# Shaping a Nanobody Surface Against a Bacterial Carbonic Anhydrase

## The target

The target is a carbonic anhydrase from Candidatus Levybacteria, and the chain shown may be only one domain of it. Carbonic anhydrases interconvert carbon dioxide and bicarbonate.

Target sequence: MSGKAKIGETFFTSVGCMDGRVQKAVGEYASLLFGAEYPDTITRAGLDGAFAKEDIDPEVYEAIKAMIFVSVDKHSSYGIIVHGHEECAGNPVAHDQHKKDIKKSVETIKKMVTGRNIEVRGVYVRLNPRIKIEVVI

The binder is a nanobody, a single antibody domain that reaches its target mainly through three loops, CDR1 to CDR3.

Starting binder sequence: QVQLVESGGGLVQAGGSLRLSCVVSGSGFDGAKLGWYRQAPGKQRELVAAILGGDIEVYVDSVKGRFTISKDNAKKTVYLQMNSLKPEDTADYFCNLTKLSGPYLNVWGQGTQVTVSS

Here is the predicted structure of the unmutated complex.
Amino acid sequence: MSGKAKIGETFFTSVGCMDGRVQKAVGEYASLLFGAEYPDTITRAGLDGAFAKEDIDPEVYEAIKAMIFVSVDKHSSYGIIVHGHEECAGNPVAHDQHKKDIKKSVETIKKMVTGRNIEVRGVYVRLNPRIKIEVVI
Amino acid sequence: QVQLVESGGGLVQAGGSLRLSCVVSGSGFDGAKLGWYRQAPGKQRELVAAILGGDIEVYVDSVKGRFTISKDNAKKTVYLQMNSLKPEDTADYFCNLTKLSGPYLNVWGQGTQVTVSS
């Protein structure tokens, strides 16, 4: 697989739930935030909950880490956006707990990318009554 | 050339309301990311709210439930309705228009002052 960006292409890294309803909204915000055009989209159902655990499943951790480093090292990602969303089947918790999970997941990913000079930010996506982004960090 | 002009700032008591307007002249309004930012004395400029592609609204936690961003495409105007104002909302408020693909644009207005008294 060729991972190298063409001249002028700019990337950011999106890490969160696979839910298709949230991807465009997160991409629009992260593009503004990081000043980059293309999302490297890395997903797992309920990822904000999975990465908030004290004892993260090592297979999940290593799989996500490998994809994050492709984005960071091969595409020169401008930043990492971590996201969770309302009514997530893979992390079925209340709004405030999602925001706590997102903050913890951001901390986990910051530790994972220690030694890279890369920003890690977090958002929570509301679905009702319409799609809105709430900035967490 | 694209220009942004804010209006609607002023002095208001805590608990009051203000509506900021930002009129965009020139080309560039369609498809833009439009945002309101604020800067208090001695602090960095921070995002308050934005309206993005697909009319997706973004809010920071400190204004959620109190502030509403909206736009009028015919008037090329973006609004910030500010309700339940608090003294900590005191700042210069700036409108931004950003386009990241096609012709790049990153244009700021001159700002409008909001002062919320106790």

Residues are numbered sequentially along each chain as shown, not by an antibody scheme. Every structure and every verdict on binding in these notes comes from computation on modelled complexes; none of it has been measured.

## The site

The binder sits against a helix and a neighbouring strand of the target. The helix offers a mixed surface: Ala25, Tyr29 and Leu32 are largely nonpolar, while Glu28 carries a negative charge. The strand side offers Ile133 and Val135, with the charged residues Arg130, Lys132 and Glu134 close by. A loop running from Gly35 to Glu37 lies beyond the helix.

In the starting model, CDR2 covers much of this ground. Binder Leu52 rests against the target's Glu28 and Tyr29, binder Glu57 forms a salt bridge with the target's Arg130, and binder Tyr59 pairs backbone to backbone with the target's Ile133 and Val135. At the framework edge, binder Asp61 and Lys64 form salt bridges with the target's Lys99 and Glu134.

Each round applies one or more mutations to the template, the best design so far. A variant predicted to bind better becomes the new template; otherwise the template stands. Try to guess each outcome before reading on.

## Round 1: G53W and V58I

Both mutations fall in CDR2. Gly53 has no side chain, and its backbone hydrogen-bonds to the target's Glu28. Val58 sits against the target's Tyr29 and Ile133.

Together, G53W and V58I are predicted to weaken binding by a wide margin, so the template stands. The model finds no reliable placement for the variant, so new contacts cannot be read. Trp53 is far larger than glycine and may not fit this close to the helix, but the pair is not separated here.

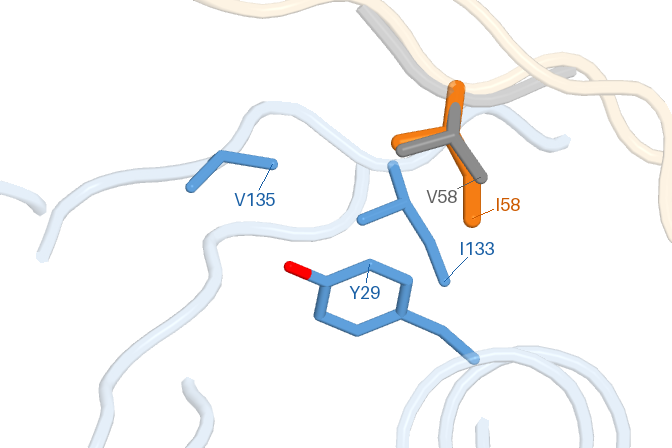
V58I laid onto the earlier design's pose, near target residues Tyr29, Ile133 and Val135; the old side chain is gray, the new one orange and the target's residues blue. Dashes in these pictures mark polar contacts in a single prediction; the text follows the consensus of the predictions, so the two can differ.

## Round 2: L52F, G53F and I56E

Three CDR2 positions change at once. Leu52 touches the target's Glu28 and Tyr29, the Gly53 backbone hydrogen-bonds to Glu28, and Ile56 rests on the target's Ala25.

Under L52F, G53F and I56E, predicted affinity for the target drops sharply, and the template is kept. Again the modelled placement is too uncertain to list new contacts. One plausible contributor is Glu56, which puts a charge where a nonpolar side chain met alanine. The two added phenylalanines could matter just as much.

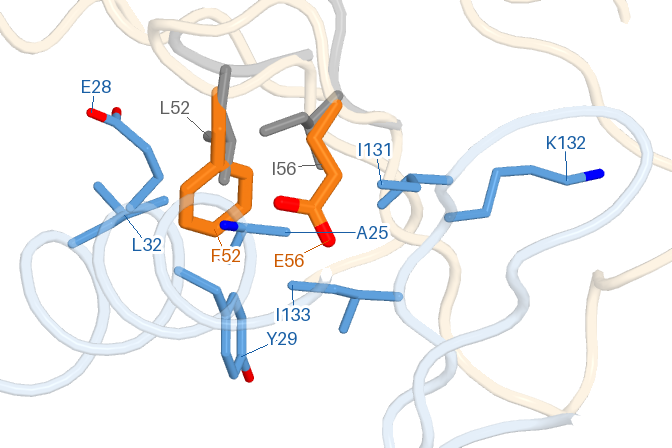
L52F and I56E laid onto the earlier design's pose, with target residues including Ala25, Glu28, Tyr29 and Ile133.

## Round 3: L52R and L100P

Leu52, in CDR2, lies against the target's Glu28 and Tyr29. Leu100, in CDR3, contacts the target's Ser31.

Here L52R with L100P lowers predicted binding by a large amount, and the template does not change. No trustworthy pose emerges, so the new contacts stay unknown. Arg52 might be expected to find Glu28 by charge, but it also replaces a nonpolar side chain with a longer, charged one, which may not suit this spot. This round cannot say how much L100P contributes.

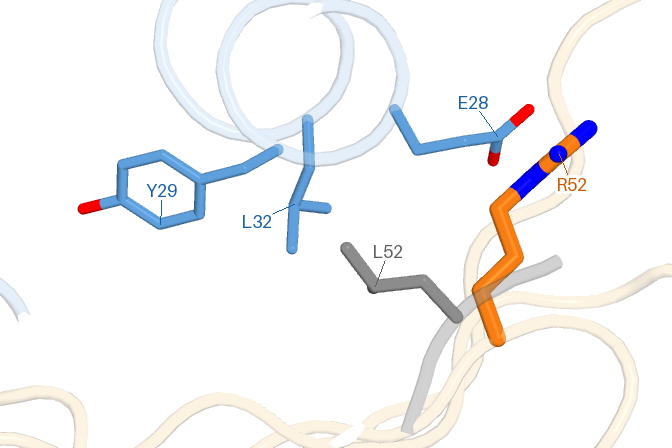
L52R laid onto the earlier design's pose, near target residues Glu28, Tyr29 and Leu32.

## Round 4: K33M and S101R

Lys33, in CDR1, is well connected: its side chain forms a salt bridge with the target's Glu28, hydrogen-bonds to that residue's backbone, and lies against Leu32. Ser101, in CDR3, makes only marginal contact with the target's Glu37.

Notebook entry: K33M plus S101R, set against the template, is predicted better. The double mutant becomes the new template.

Met33 keeps the contact with Leu32 but gives up both polar links to Glu28. Arg101 now forms a salt bridge with Glu37, and the unchanged Ile56 gains contact with the target's Ile131 and Ile133. The new pairing of opposite charges at Glu37 may more than repay the one lost at Glu28, though the two mutations are not tested apart.

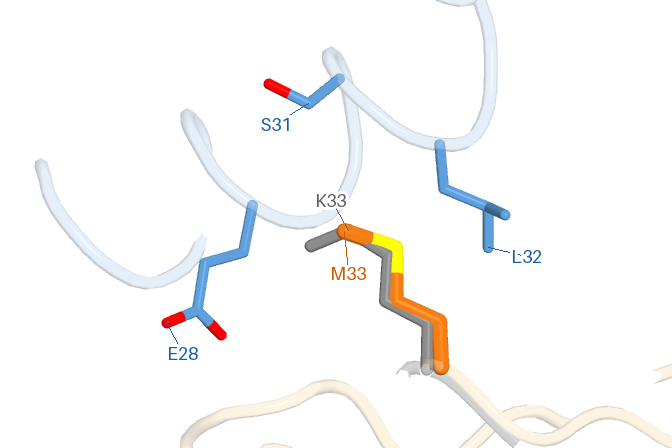
K33M beside target residues Glu28, Ser31 and Leu32.

## Round 5: G54S

Gly54 is in CDR2, and its backbone hydrogen-bonds to the target's Glu28.

As a variant of the template, G54S is a stronger predicted binder of the target, and it is carried forward. Ser54 keeps the backbone hydrogen bond and adds one from its side chain to the same glutamate. The Gly53 backbone bond to Glu28, missing from the previous model, also returns. A small hydroxyl group beside a carboxylate is a natural polar match, and that probably helps.

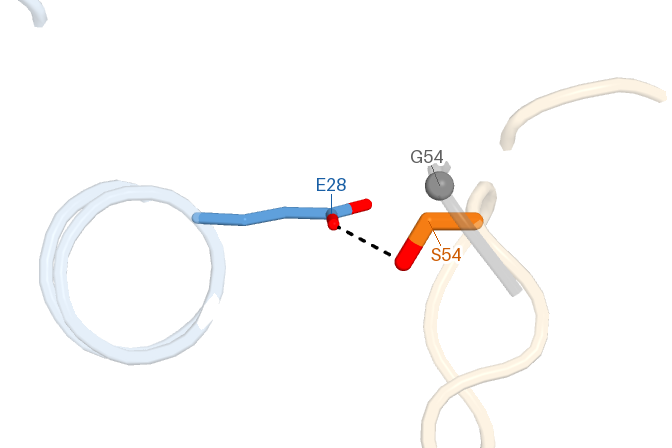
G54S beside target residue Glu28.

## Round 6: L52V

Leu52 still rests on the target's Glu28 and Tyr29. This mutation trims it to a smaller nonpolar side chain.

L52V is predicted to weaken binding, so the template stays. Val52 still touches Glu28 and Tyr29, and even reaches Leu32, while the Gly53 backbone loses its hydrogen bond to Glu28. The side chain's own contacts do not explain the drop. Valine's smaller size may fill the space less completely.

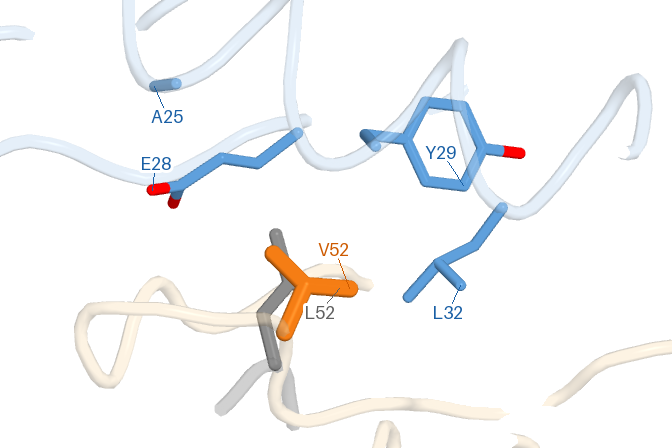
L52V beside target residues Ala25, Glu28, Tyr29 and Leu32.

## Round 7: V58P, L100I and R101S

Val58, in CDR2, contacts the target's Tyr29 and Ile133. In CDR3, Leu100 sits on Leu32 and Gly35, and Arg101 holds its salt bridge with Glu37.

Under V58P, L100I and R101S, predicted affinity for the target goes down steeply, and the template is retained. The whole pose shifts. Pro58 keeps its two neighbours, but Ile100 is left with only marginal contacts and Ser101 has no stable partner. Elsewhere, binder Glu57 loses both its salt bridge with Arg130 and its backbone pairing with Ile133. Losing the charge pair at Glu37 is a likely part of the cost, but three mutations and a moved binder prevent a clean assignment.

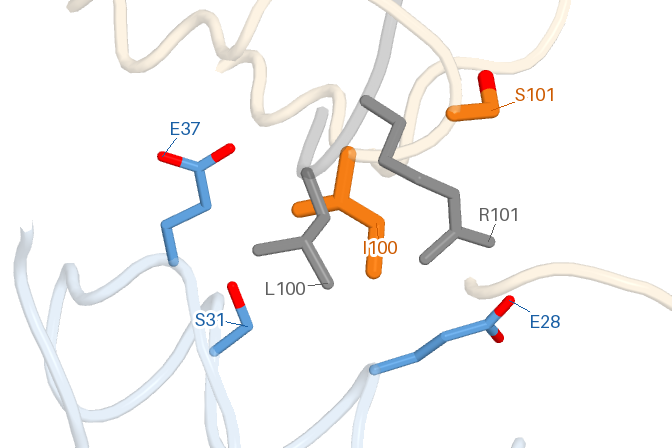
L100I and R101S, with the old binder laid onto the new pose, near target residues Glu28, Ser31 and Glu37.

## Round 8: G53E, S54H and L100D

The Gly53 backbone hydrogen-bonds to the target's Glu28, and Ser54 bonds to the same residue through both backbone and side chain. Leu100 lies against the target's Leu32 and Gly35.

Here G53E, S54H and L100D together lower predicted binding, and the template remains. His54 keeps both hydrogen bonds and also touches the target's Lys24, while Asp100 hydrogen-bonds to Ser31. Against that, Glu53 brings a negative charge close to Glu28, and Arg101 loses its salt bridge with Glu37. Repulsion between the two glutamates is a reasonable suspect, but not an isolated one.

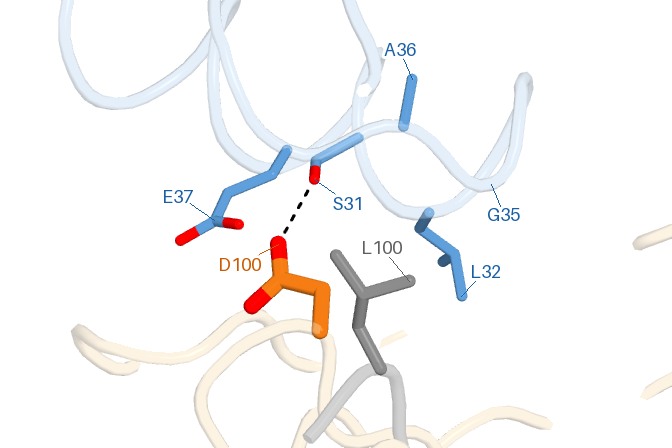
L100D beside target residues Ser31, Leu32, Gly35, Ala36 and Glu37.

## Round 9: T98E

Thr98, in CDR3, just grazes the target's Leu32.

Notebook entry: T98E, set against the template, is predicted equivalent. It is not carried forward. Glu98 makes fuller contact with Leu32, while the neighbouring Leu100 loses its contact with Gly35. A small gain and a small loss may roughly cancel.

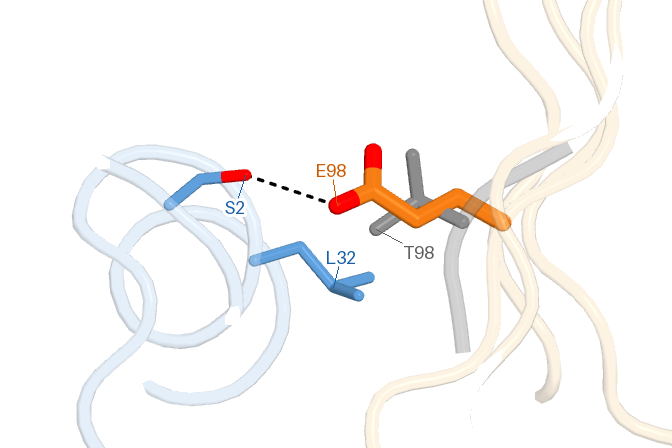
T98E beside target residues Ser2 and Leu32.

## Round 10: I56K

Ile56, in CDR2, sits against the target's Ala25 and Ile133, both nonpolar.

As a variant of the template, I56K is a far weaker predicted binder of the target, and the template holds. The model does not settle on a dependable pose, so Lys56 has no contacts to report. With a single mutation the inference is more direct: a charged side chain probably suits this nonpolar pocket poorly.

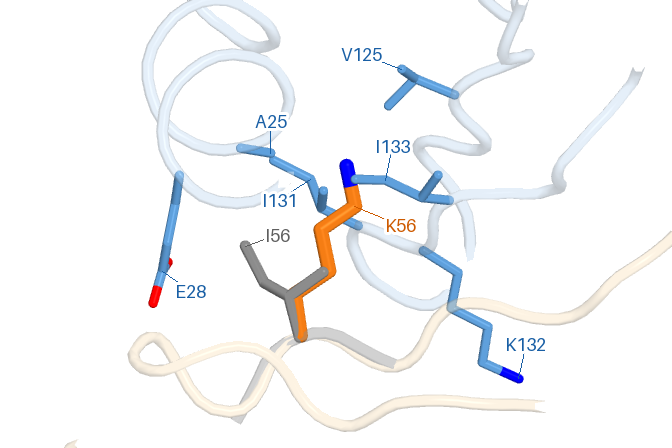
I56K laid onto the earlier design's pose, with target residues including Ala25, Ile131 and Ile133.

## Round 11: E57I

Glu57, in CDR2, forms a salt bridge with the target's Arg130 and pairs backbone to backbone with Ile133.

E57I is predicted to have no real effect on binding, and the template is unchanged. That steadiness hides a rearrangement. The pose shifts, Ile57 has no lasting contact, and Ser54 loses both hydrogen bonds to Glu28. In return, binder Tyr37 sits against Leu32 and hydrogen-bonds to its backbone, and Met33 moves from Leu32 to Glu28. The new contacts may offset the lost ones.

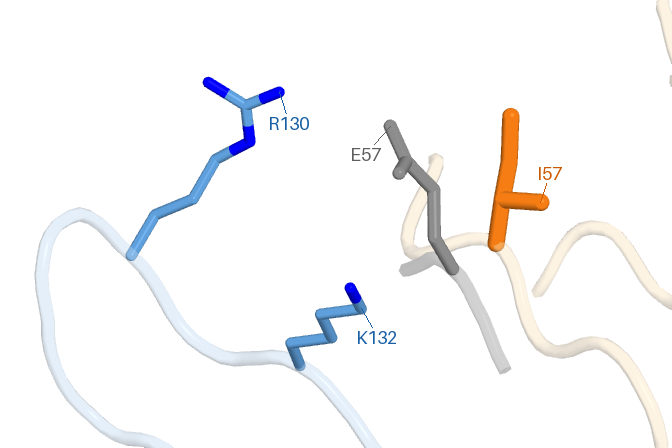
E57I beside target residues Arg130 and Lys132.

## Round 12: E57D

The same Glu57 now becomes aspartate, which keeps the charge on a shorter side chain.

Under E57D, predicted affinity for the target goes down, and the template stays. Asp57 retains the backbone pairing with Ile133 but no longer forms the salt bridge with Arg130, probably because it is shorter. Ile56 also loses Ile133, and Leu100 loses Gly35. The missing salt bridge cannot be the full explanation, since E57I lost it too and held steady.

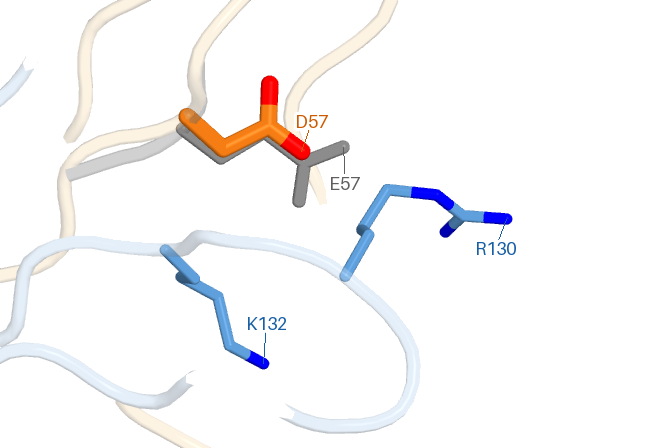
E57D beside target residues Arg130 and Lys132.

## Round 13: G53P

Gly53 touches the target only through its backbone hydrogen bond to Glu28.

Here G53P raises predicted binding, and it joins the template. Pro53 gives up that hydrogen bond but rests against Glu28 and Leu32, and Leu100 gains contact with Glu37. A compact nonpolar side chain probably finds useful surface at Leu32, without the bulk of the tryptophan and phenylalanine seen here earlier.

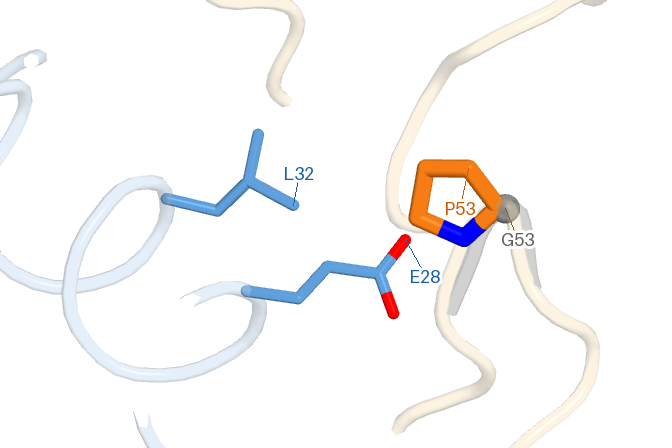
G53P beside target residues Glu28 and Leu32.

## Round 14: K99R, L100I and Y104E

All three positions are in CDR3. Lys99 makes slight contact with the target's Leu32, Leu100 rests on Gly35, Ala36 and Glu37, and Tyr104 has no stable contact with the target.

Notebook entry: K99R, L100I and Y104E, set against the template, are predicted better as a group. The triple mutant is the new template.

Arg99 touches Leu32 as lightly as lysine did, and Glu104 still has no target partner. Ile100 trades Ala36 for Leu32 and keeps Gly35 and Glu37. These modest changes do not clearly explain the gain, and no single mutation can claim it.

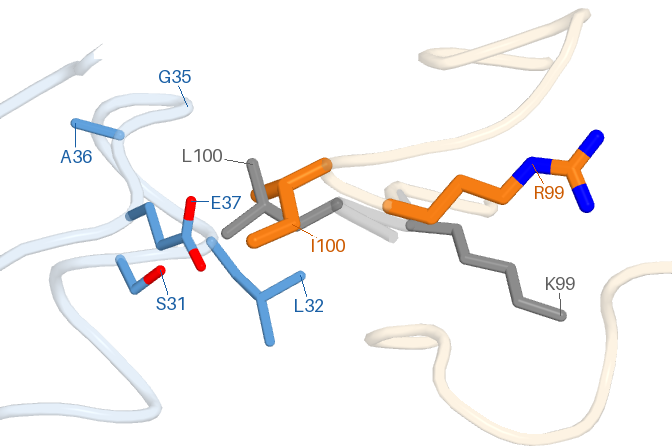
L100I and K99R beside target residues Ser31, Leu32, Gly35, Ala36 and Glu37.

## Round 15: S54E and I56V

Ser54 makes its two hydrogen bonds to the target's Glu28. Ile56 contacts Ala25, Ile131 and Ile133.

As a variant of the template, the S54E and I56V pair is a much weaker predicted binder of the target, so the template stands. Val56 keeps all three of its neighbours. Glu54 loses both hydrogen bonds and places its negative charge near Glu28. Like-charge repulsion is the likelier cause, although the pair was only modelled together.

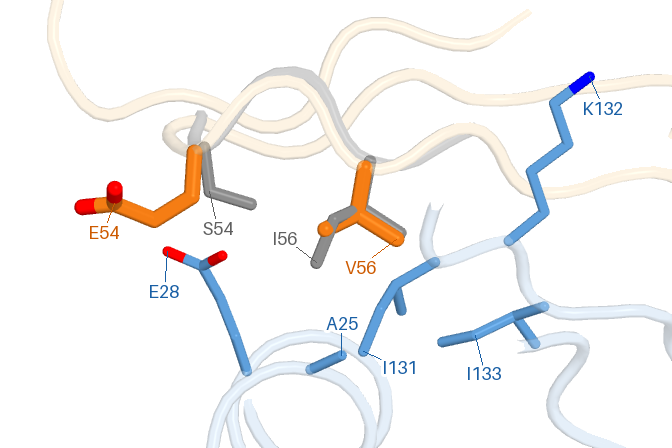
I56V and S54E beside target residues Ala25, Glu28, Ile131, Lys132 and Ile133.

## Round 16: L52Y

Leu52 still lies on the target's Glu28 and Tyr29.

L52Y is predicted to weaken binding greatly, and the template is kept. Its placement is unreliable, so no new contacts can be described. Tyrosine is larger than leucine and carries a polar hydroxyl, and either feature may fit badly here.

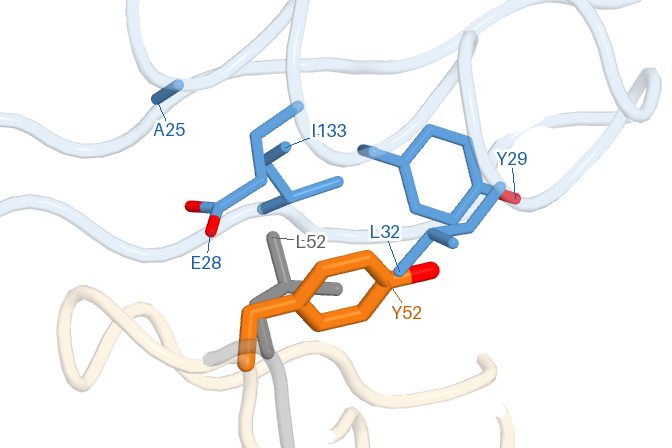
L52Y beside target residues including Glu28, Tyr29, Leu32 and Ile133.

## Round 17: L52R

Leu52 has the same two neighbours, Glu28 and Tyr29, and this time arginine replaces it alone.

Under L52R, predicted affinity for the target falls heavily, and the template does not change. The pose is again unresolved. Possible attraction to Glu28 evidently does not rescue the variant in the model, which fits a position that favors a nonpolar side chain of moderate size.

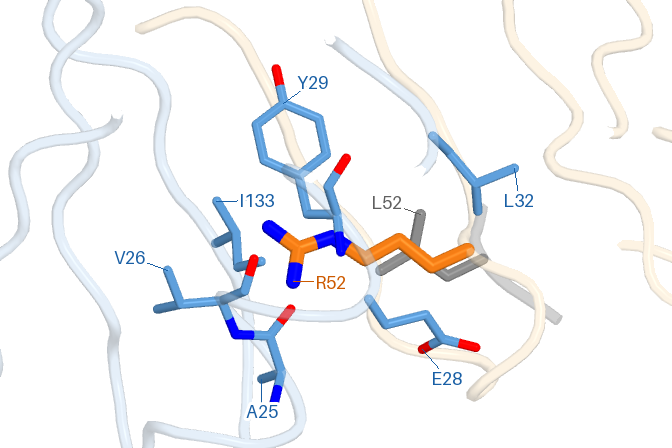
L52R laid onto the earlier design's pose, with target residues including Glu28, Tyr29 and Leu32.

## The best design

The best design is the template set in round 14. It carries K33M, G53P, G54S, K99R, L100I, S101R and Y104E, and is predicted to bind far more strongly than the starting nanobody.

Final binder sequence: QVQLVESGGGLVQAGGSLRLSCVVSGSGFDGAMLGWYRQAPGKQRELVAAILPSDIEVYVDSVKGRFTISKDNAKKTVYLQMNSLKPEDTADYFCNLTRIRGPELNVWGQGTQVTVSS

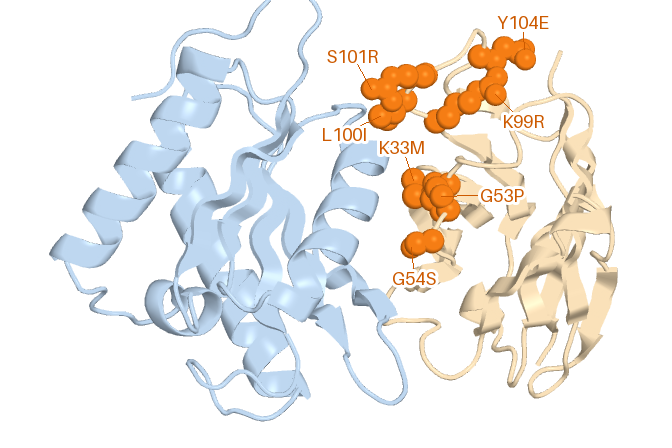
The whole final complex, with the target in pale blue, the binder in pale orange, and the side chains that differ from the start shown as orange spheres.

## What this target wants from a binder

The predictions favor a nonpolar CDR2 core facing the target's helix and strand. Position 52 is the clearest case: leucine outperforms valine, tyrosine and arginine, each tested alone. Position 56 favors isoleucine over lysine. Glutamate and valine there appeared only in losing combinations, so their own effects remain open.

Around the target's Glu28, the predictions favor small polar or compact groups. Serine at 54 helps on its own, and proline at 53 helps on its own. Added acids at either position appeared only in weaker variants, so they are best avoided, with the caution that other mutations came along.

In CDR3, arginine at 101 can pair with the target's Glu37. It arrived with K33M and was removed alongside two other changes, so its value is likely but not isolated. Position 100 appears to want a branched nonpolar side chain. Isoleucine featured in both a losing and a winning group, so its partners and the pose matter.

Position 57 is less simple. Aspartate is predicted to be worse than glutamate, yet isoleucine is equivalent through a shifted pose. Keeping glutamate preserves the contact with the target's Arg130, but that salt bridge does not look indispensable.

Finally, binder Tyr59, Val60, Asp61 and Lys64 support the strand edge throughout, through backbone pairing, nonpolar contact and salt bridges. They were never varied, so keeping them is the cautious choice rather than a tested lesson.